Editing a helical minibinder against a Chloroflexota cyclase

The binder covers a mixed surface on a cyclase from Chloroflexota: the face of a helix rich in aromatic residues and arginines, a neighbouring strand, and nearby loops, one of them rich in proline. The binder has 90 residues and lays two helices across this site.

Target sequence: MDNPSKMQQFEKRSIMEGTADKMLAIHSTENAFQQLTPPPIFVRVHRDERTAITHGEVEFTLWVGPIPLHWIVMHEPGPTPHSFVDRMLQGPMAYWRHEHIFTDVEGGVELIDRIEYAHPKGWRGILTRILFNKLGLHGLFFYRHLRTRWLLRK

Starting binder: MSELEKELIKLLKELIKLLGELMKDEKKLDKADEEYLKAREKAKETGDPDELKKAYRNLQKEENKAQKIMNKVAKVVDKIEKVREKIAKQ

Structure prediction before any mutation:
Amino acid sequence: MDNPSKMQQFEKRSIMEGTADKMLAIHSTENAFQQLTPPPIFVRVHRDERTAITHGEVEFTLWVGPIPLHWIVMHEPGPTPHSFVDRMLQGPMAYWRHEHIFTDVEGGVELIDRIEYAHPKGWRGILTRILFNKLGLHGLFFYRHLRTRWLLRK
Amino acid sequence: MSELEKELIKLLKELIKLLGELMKDEKKLDKADEEYLKAREKAKETGDPDELKKAYRNLQKEENKAQKIMNKVAKVVDKIEKVREKIAKQ
């Protein structure tokens, strides 16, 4: 009996020095995606049709080491003024929706990365479970949040 | 394998070592973040922000320890990007 694809969730939350405006600015820079992603995961952007961080399509290849994964994502407004969503239109997953939420708090800023995702059925799902699992996401976002804090201090 | 490719592999090995050092502090950082969240909820109930401010300072202290390692990571990442640019121009 094949297991059905199920919706999974991942969330990373950190509190750091800075403001929601500065955090949004860091994510809006031209090279933000690569800056927040550790080698040997590399991003090659093929097409960027965004008119703002909250609007438009981006087409890119994500290299996880030697493995190329092609993505098309739509950037959309998030639940707050200092937030945005990137939602997969085409890619290796069955579903992928990533919320970026920046909130001013006492003495600093809160960063929340919230991902809803699902693996495809069959052999493609085996591959994506190897490449996109909770342990790997935890490590990636631990790095991303520390790198964001580093960039905020500059 | 070219000399540039050998350098890239060396830098990637160094980066993996530094990332391992960062991960050693993960539990302390997660605990400090959890204590901040508890203090924030308590401050909402009591109206007294003093414990929240203390929890935030402690979180900052733990993050600063990790940031010392991140400074080294940032230098290695910069070197990796420069080597990758040289390889791409060949």

All structures and binding outcomes here are computed, and none is measured. Each design is made from the working design, the best so far, and compared with it.

Design 1. The edit is V77A, in the binder's second helix, where valine rests against P39 in a target loop. The result is predicted to bind far more weakly, and the model finds no reliable placement for it on the target. Alanine lacks valine's branching methyl groups and may leave the proline ring poorly covered, though without a trustworthy pose this is only an inference. V77 stays.

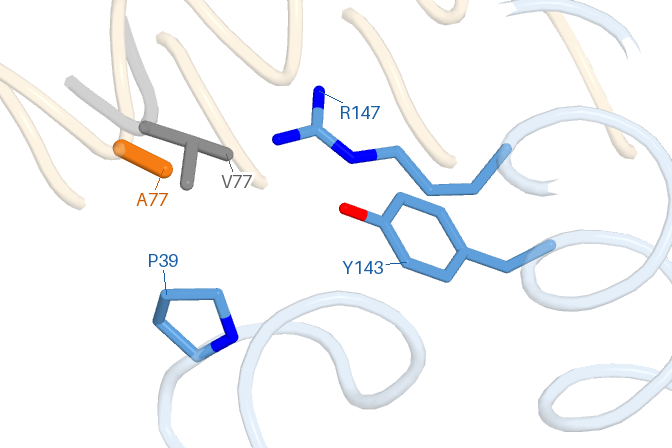
V77A, overlaid on the earlier pose near target P39, Y143 and R147, with the old side chain gray, the new one orange and target residues blue. Only one of the repeated predictions is pictured each time, with dashes for its possible hydrogen bonds; some don't hold up in repeat predictions, and the text doesn't count them.

Design 2. Q67V replaces a second-helix glutamine that lies against target R149 and W150 and hydrogen-bonds to the backbone of target L146. The edit is predicted to strengthen binding greatly. Valine gives up the hydrogen bond but keeps the packing on R149 and W150. Binder L29 shifts from target F142 to R149, and binder D33 reaches target S14 and the I15 backbone, while binder A66 and M70 lose target L146 and Y143, respectively. A compact nonpolar group probably suits the tryptophan ring and arginine stem, and may let the binder settle toward the strand. This becomes the working design.

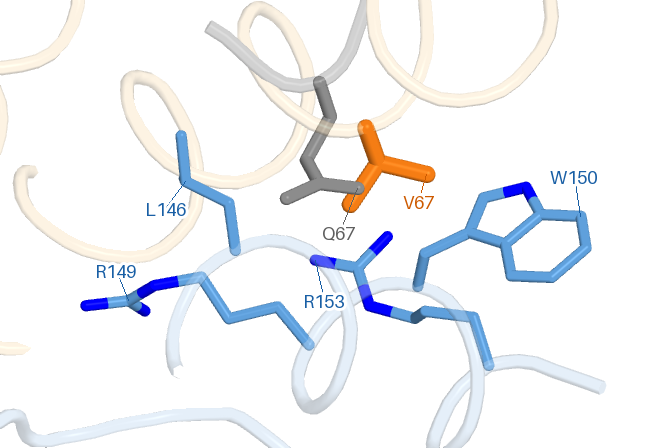
Q67V beside target L146, R149, W150 and R153.

Design 3. K53R changes a second-helix lysine that only grazes E106 in a target loop. The variant underperforms in silico by a wide margin. Arginine keeps the positive charge yet finds no lasting partner, and binder M70 regains target Y143. These small changes do not explain so large a drop. Lysine is retained.

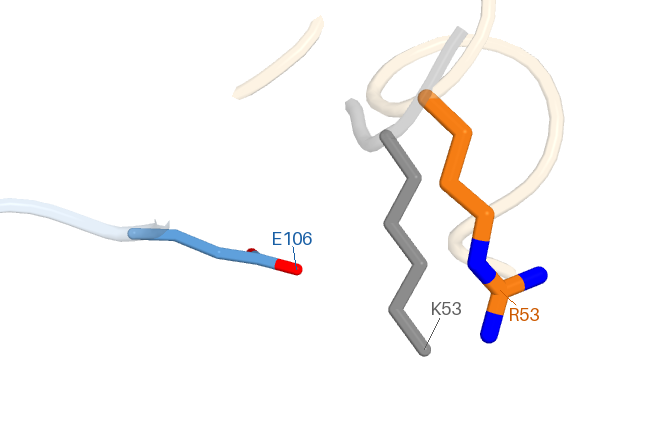
K53R near target E106.

Design 4. In the binder's first helix, E26 hydrogen-bonds to H138 and leans on F142, both in the target helix. With E26Y, the design is expected to be a much weaker binder. Tyrosine keeps both interactions and also packs on H138. Farther off, binder V67 loses target R149 and binder M70 picks up target Y143. The bulky ring may nudge the binder out of position, or the negative charge may matter near the histidine. E26 remains.

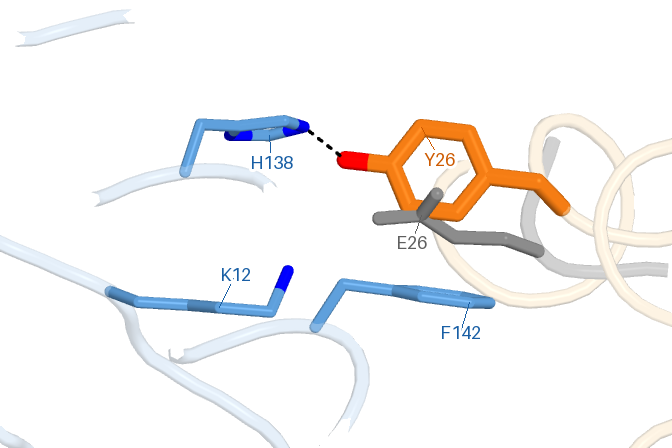
E26Y with target K12, H138 and F142.

Design 5. D33W alters a first-helix aspartate that touches target S14, hydrogen-bonds to the I15 backbone and forms a salt bridge with target R149. By the model, this design is far less likely to bind, and no dependable complex emerges. Aspartate is short and charged, suited to a polar spot between strand and helix. Tryptophan cannot make the salt bridge and is probably too large for the space. The edit is dropped.

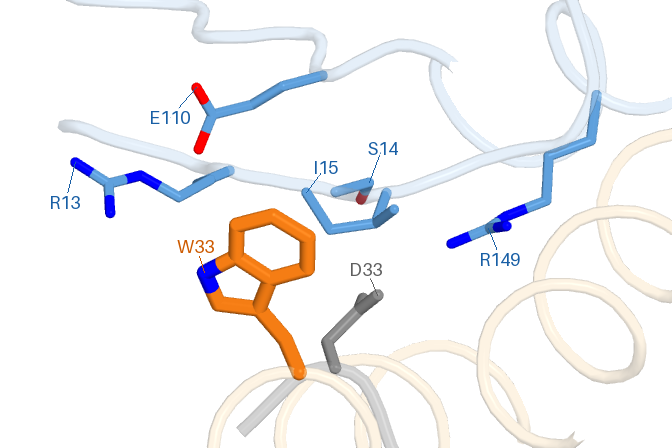
D33W, overlaid on the earlier pose near target R13, S14, I15, E110 and R149.

Design 6. I80G removes a second-helix side chain that, like binder V77, sits against target P39. Predicted binding is about the same. Glycine makes no persistent contact, so the isoleucine's packing seems dispensable, perhaps because binder L15 and V77 still cover the proline. With nothing gained, the working design keeps I80.

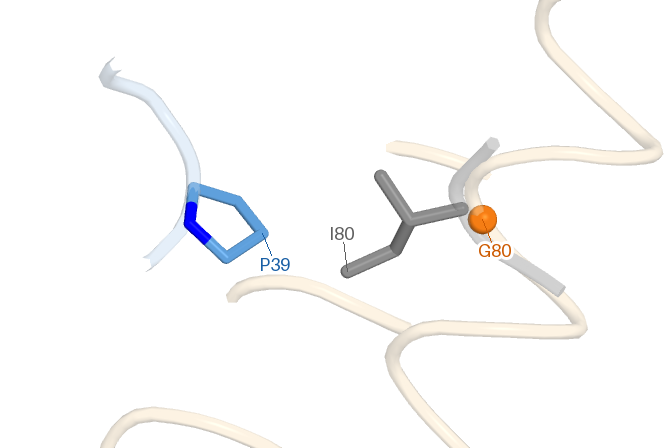
I80G next to target P39.

Design 7. Y56M replaces a second-helix tyrosine that spans I15 on the target strand and G107 and G108 in a loop, with a hydrogen bond to the G107 backbone. The design is predicted to bind more weakly. Methionine reaches only G107, although binder L37 now touches target I15. Glycines leave their backbone exposed, and a flat ring probably covers that surface better than a narrow, flexible chain. Y56 stays.

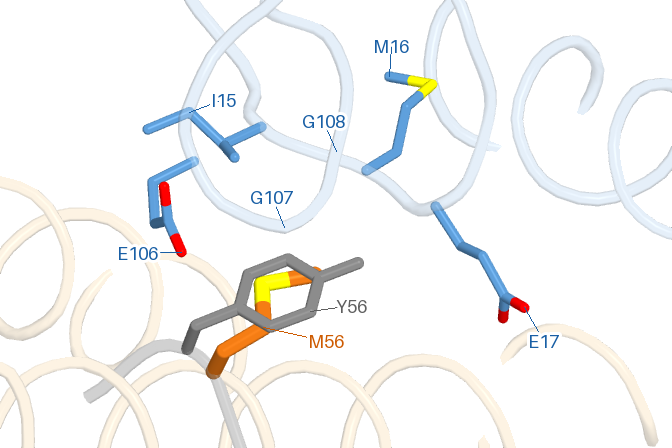
Y56M among target I15, M16, E17, E106, G107 and G108.

Design 8. The edit is L52I, at a second-helix leucine lying against target E106. This design outperforms the working design in silico. Isoleucine touches the same residue and no other contact changes, so the contacts leave the gain unexplained. Branching closer to the backbone may simply fit the glutamate's stem better. I52 is carried forward.

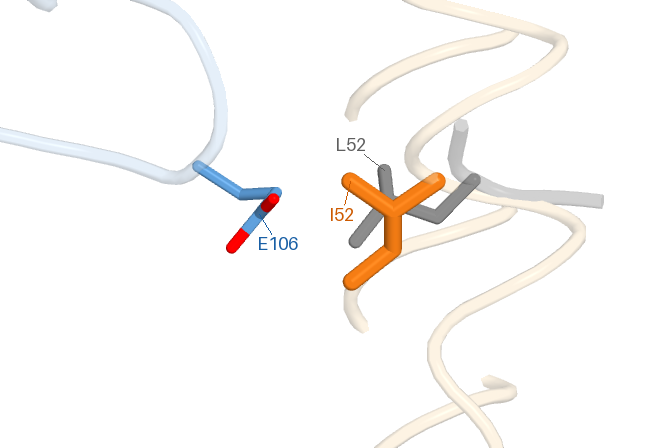
L52I against target E106.

Design 9. E63K reverses a charge in the second helix. The glutamate forms salt bridges with target R149 and R153, packs on them and on M16, and hydrogen-bonds to the backbone of target E17, despite that residue's like charge. The edit is predicted to weaken binding sharply. Lysine finds the target I15 backbone but loses both salt bridges and puts a positive charge beside R149. Binder L29 moves back from target R149 to F142, and binder A66 and M70 regain their starting contacts. The arginine pair likely needs an acidic partner, and E63 is kept.

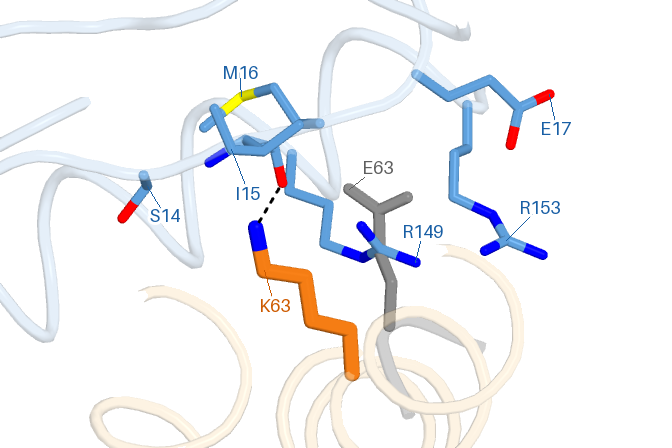
E63K with target S14, I15, M16, E17, R149 and R153.

Design 10. P49K changes a second-helix proline that has no regular contact with the target. The model sees essentially no change in binding. Lysine merely brushes target E106, and opposite charges that meet so loosely probably contribute little. The proline stays.

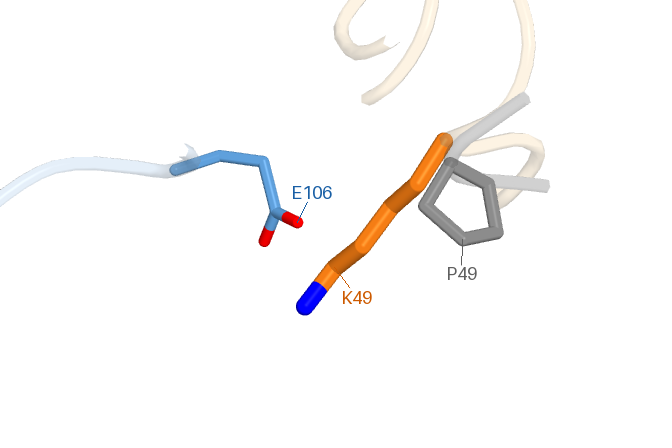
P49K near target E106.

Design 11. This design combines M23L, D33S, E63Y and R84W. Beforehand, binder M23 rests on target F142, D33 on target S14 and the I15 backbone, E63 between target R149, R153 and the M16–E17 stretch, and R84 on target F42. The combination is expected to be a far weaker binder. L23 and W84 keep their partners, but S33 loses steady contact and Y63 only packs on target L146 and R149. Binder L29 and V67 both leave R149, while binder L12 reaches target P39. Losing the two acids is a plausible cause, consistent with designs 5 and 9, but no edit is isolated. None is kept.

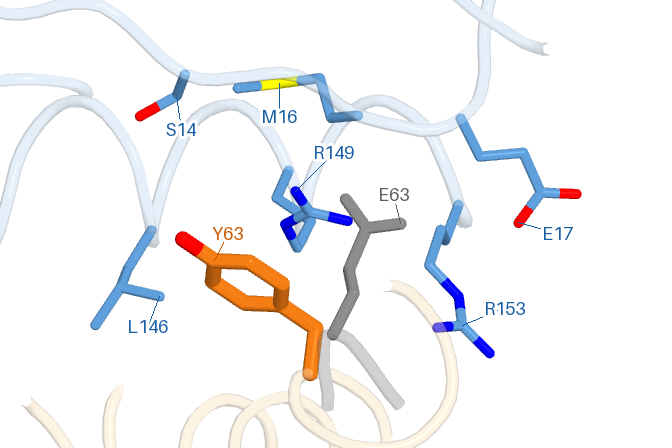
E63Y with target S14, M16, E17, L146, R149 and R153.

Design 12. R84K shortens the second-helix arginine that lies on F42, in a target strand. Binding is predicted to weaken. Lysine still touches F42, while binder M23 loses target F142 and binder M70 gains target Y143. Arginine's flat guanidinium group may sit better on an aromatic ring than lysine's amine does, though the contacts do not establish this. R84 remains.

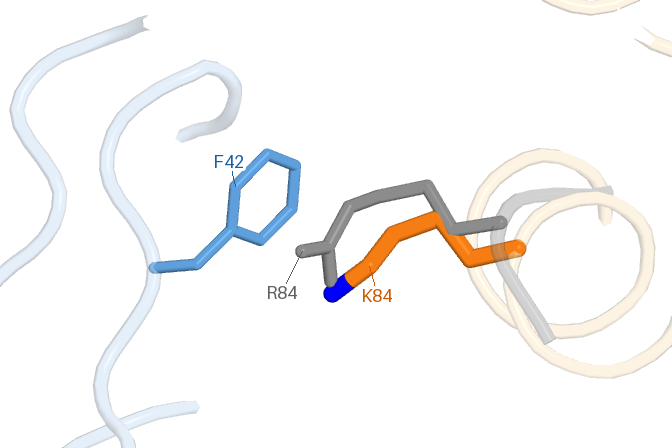
R84K against target F42.

Design 13. Y56F removes the hydroxyl from the binder tyrosine that covers target I15, G107 and G108 and hydrogen-bonds to the G107 backbone. The two designs perform about equally in silico. Phenylalanine loses the hydrogen bond but retains the packing and extends it to target M16 and E17. Together with the methionine result, this suggests that the ring matters more than the hydroxyl. The working design is unchanged.

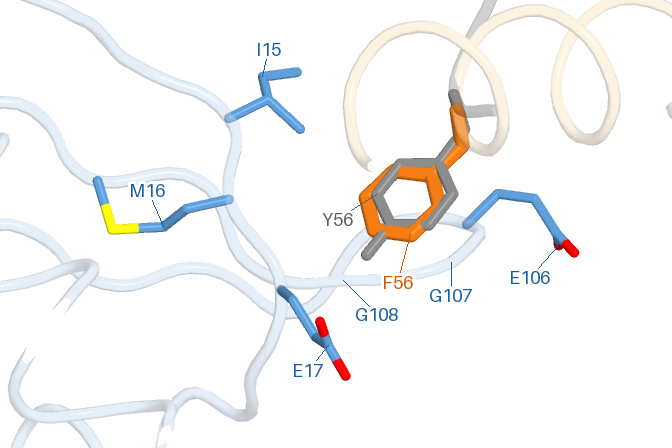
Y56F among target I15, M16, E17, E106, G107 and G108.

Design 14. Y56K puts a positive charge in place of the same tyrosine over target I15, G107 and G108. This design is predicted to bind much more weakly. Lysine hardly reaches G107. Binder I52 loses target E106 and binder E63 loses target M16 and the E17 backbone, which new contacts at target S14, H138 and F142 apparently fail to offset. The ring may therefore help seat its neighbours as well as cover the loop. Lysine is not adopted.

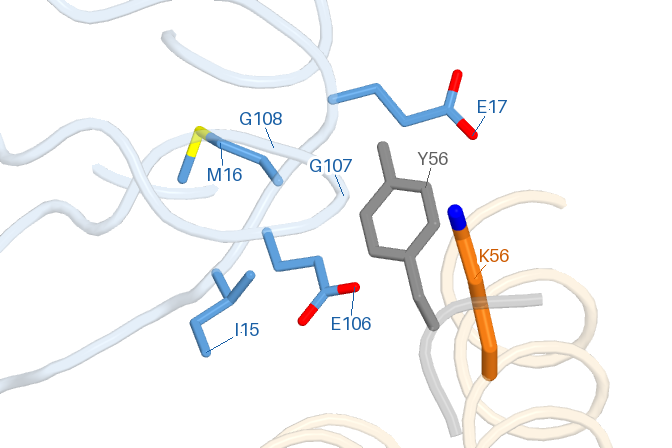
Y56K beside target I15, M16, E17, E106, G107 and G108.

Design 15. The edits are Y36F and L37F in the first helix, and Q60E and E63I in the second. Binder Y36 packs on target I15 and V105 and hydrogen-bonds to the E106 backbone, and L37 touches target R13. Binder Q60 skims target E17 and R153, while E63 pairs with R149 and R153. The set underperforms badly in silico. F36 retains only I15, F37 stays on R13, E60 scarcely meets R153, and I63 just packs on R149. Binder L29, D33 and I52 also lose contacts, while E26, A66 and M70 gain some on the target helix. The missing salt bridges are again a likely factor, but the edits cannot be separated. All are discarded.

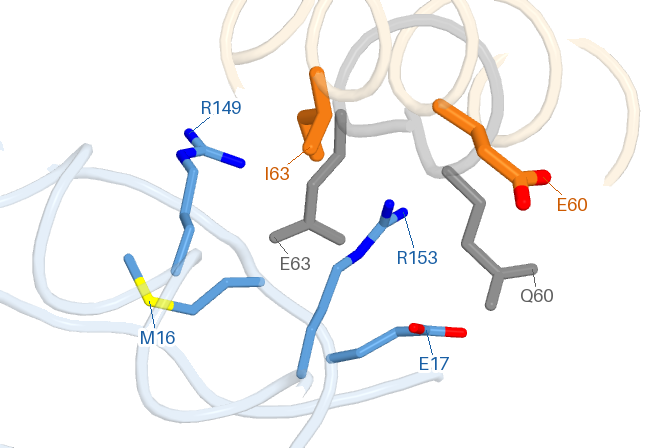
E63I and Q60E near target M16, E17, R149 and R153.

Design 16. L15W and D30E in the first helix come with Y56F and E62P in the second. Binder L15 touches target P39, D30 forms a salt bridge with target K12, Y56 covers target I15, G107 and G108, and E62 has no steady partner. By the model, this design is more likely to bind. W15 spreads across target P38, P39 and Y143 and hydrogen-bonds to the P39 backbone, while binder L19 leaves Y143. E30 only grazes target K12 and H138, F56 packs as in design 13, and P62 remains out of contact. Binder D78 gains a salt bridge with target R147, and binder E81 meets target Q34. Y56F alone was neutral, and tryptophan's broad ring suits prolines, so L15W is a plausible contributor, though it is not isolated. All four edits enter the working design.

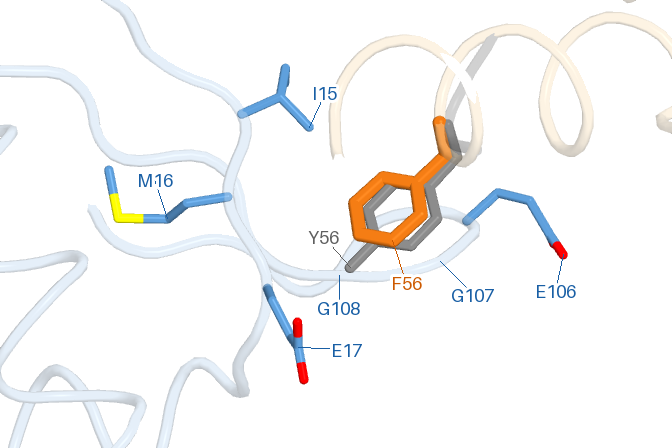
Y56F with target I15, M16, E17, E106, G107 and G108.

Design 17. D78Y replaces the second-helix aspartate that pairs with target R147. Predicted binding hardly moves. Tyrosine finds no stable contact, and binder W15 slips off target P38. The salt bridge appears to add little, perhaps because water competes for it. D78 stays.

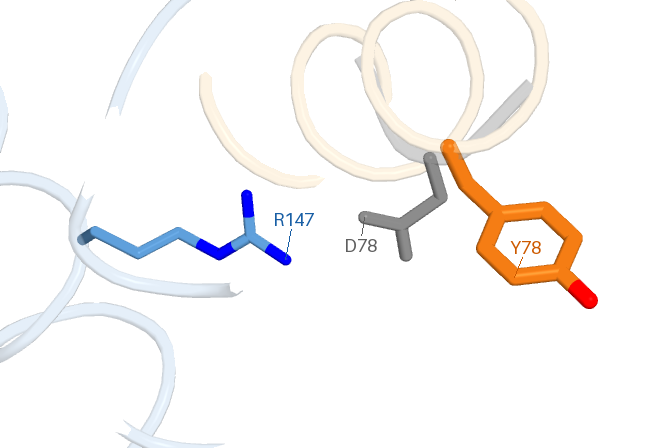
D78Y near target R147.

Design 18. E81S shortens a second-helix glutamate that touches and hydrogen-bonds to target Q34. The variant is expected to bind about as well as the working design. Serine loses Q34 and is barely in reach of target F42, while binder V77 gains target Y143. Either the hydrogen bond matters little or the new packing offsets it. E81 is retained.

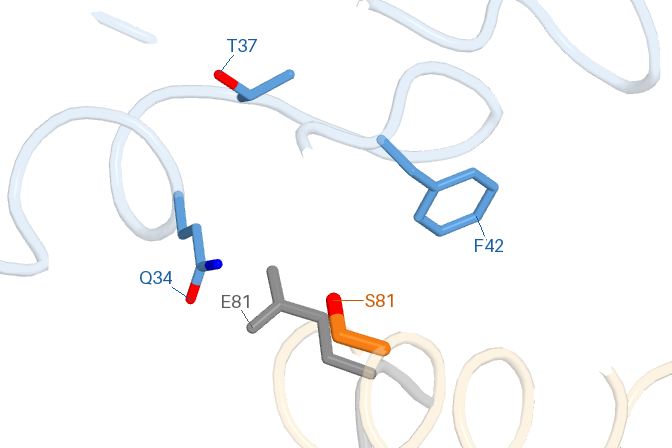
E81S with target Q34, T37 and F42.

The best overall is design 16, carrying L15W, D30E, L52I, Y56F, E62P and Q67V. It is predicted to bind far more tightly than the starting binder, with a confidently modelled interface.

Final binder: MSELEKELIKLLKEWIKLLGELMKDEKKLEKADEEYLKAREKAKETGDPDEIKKAFRNLQKPENKAVKIMNKVAKVVDKIEKVREKIAKQ

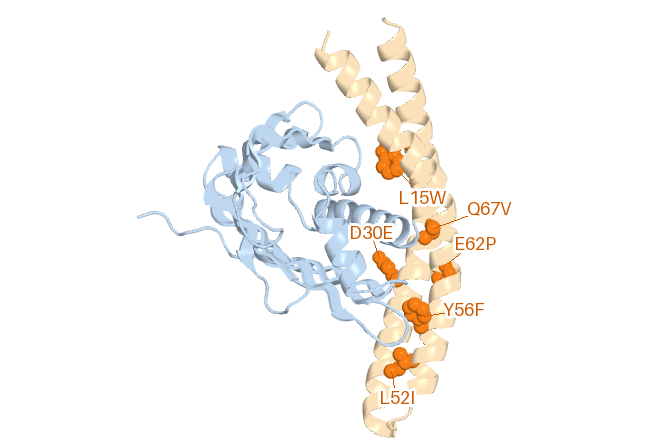
The final complex, with the target pale blue, the binder pale orange and side chains that differ from the start as orange spheres.

On this target, the predictions favor acidic partners for the helix arginines: binder E63 at target R149 and R153, and binder D33 between R149 and the strand backbone. Beside them, they favor compact, nonpolar valine at binder position 67, against target W150. Position 56 calls for an aromatic ring, tyrosine or phenylalanine, over target I15, G107 and G108, and isoleucine is preferred to leucine at 52, against target E106. Target P39 is best served by keeping binder V77; tryptophan at binder position 15 also fits there, with evidence only from a combined edit.

The predictions also favor keeping binder E26, K53 and R84, for less clear reasons, while binder positions 49, 78, 80 and 81 each tolerate the substitution tried. They argue against a positive charge at 63, bulky rings at 26 or 33, flexible chains at 56 and trimming 77 to alanine.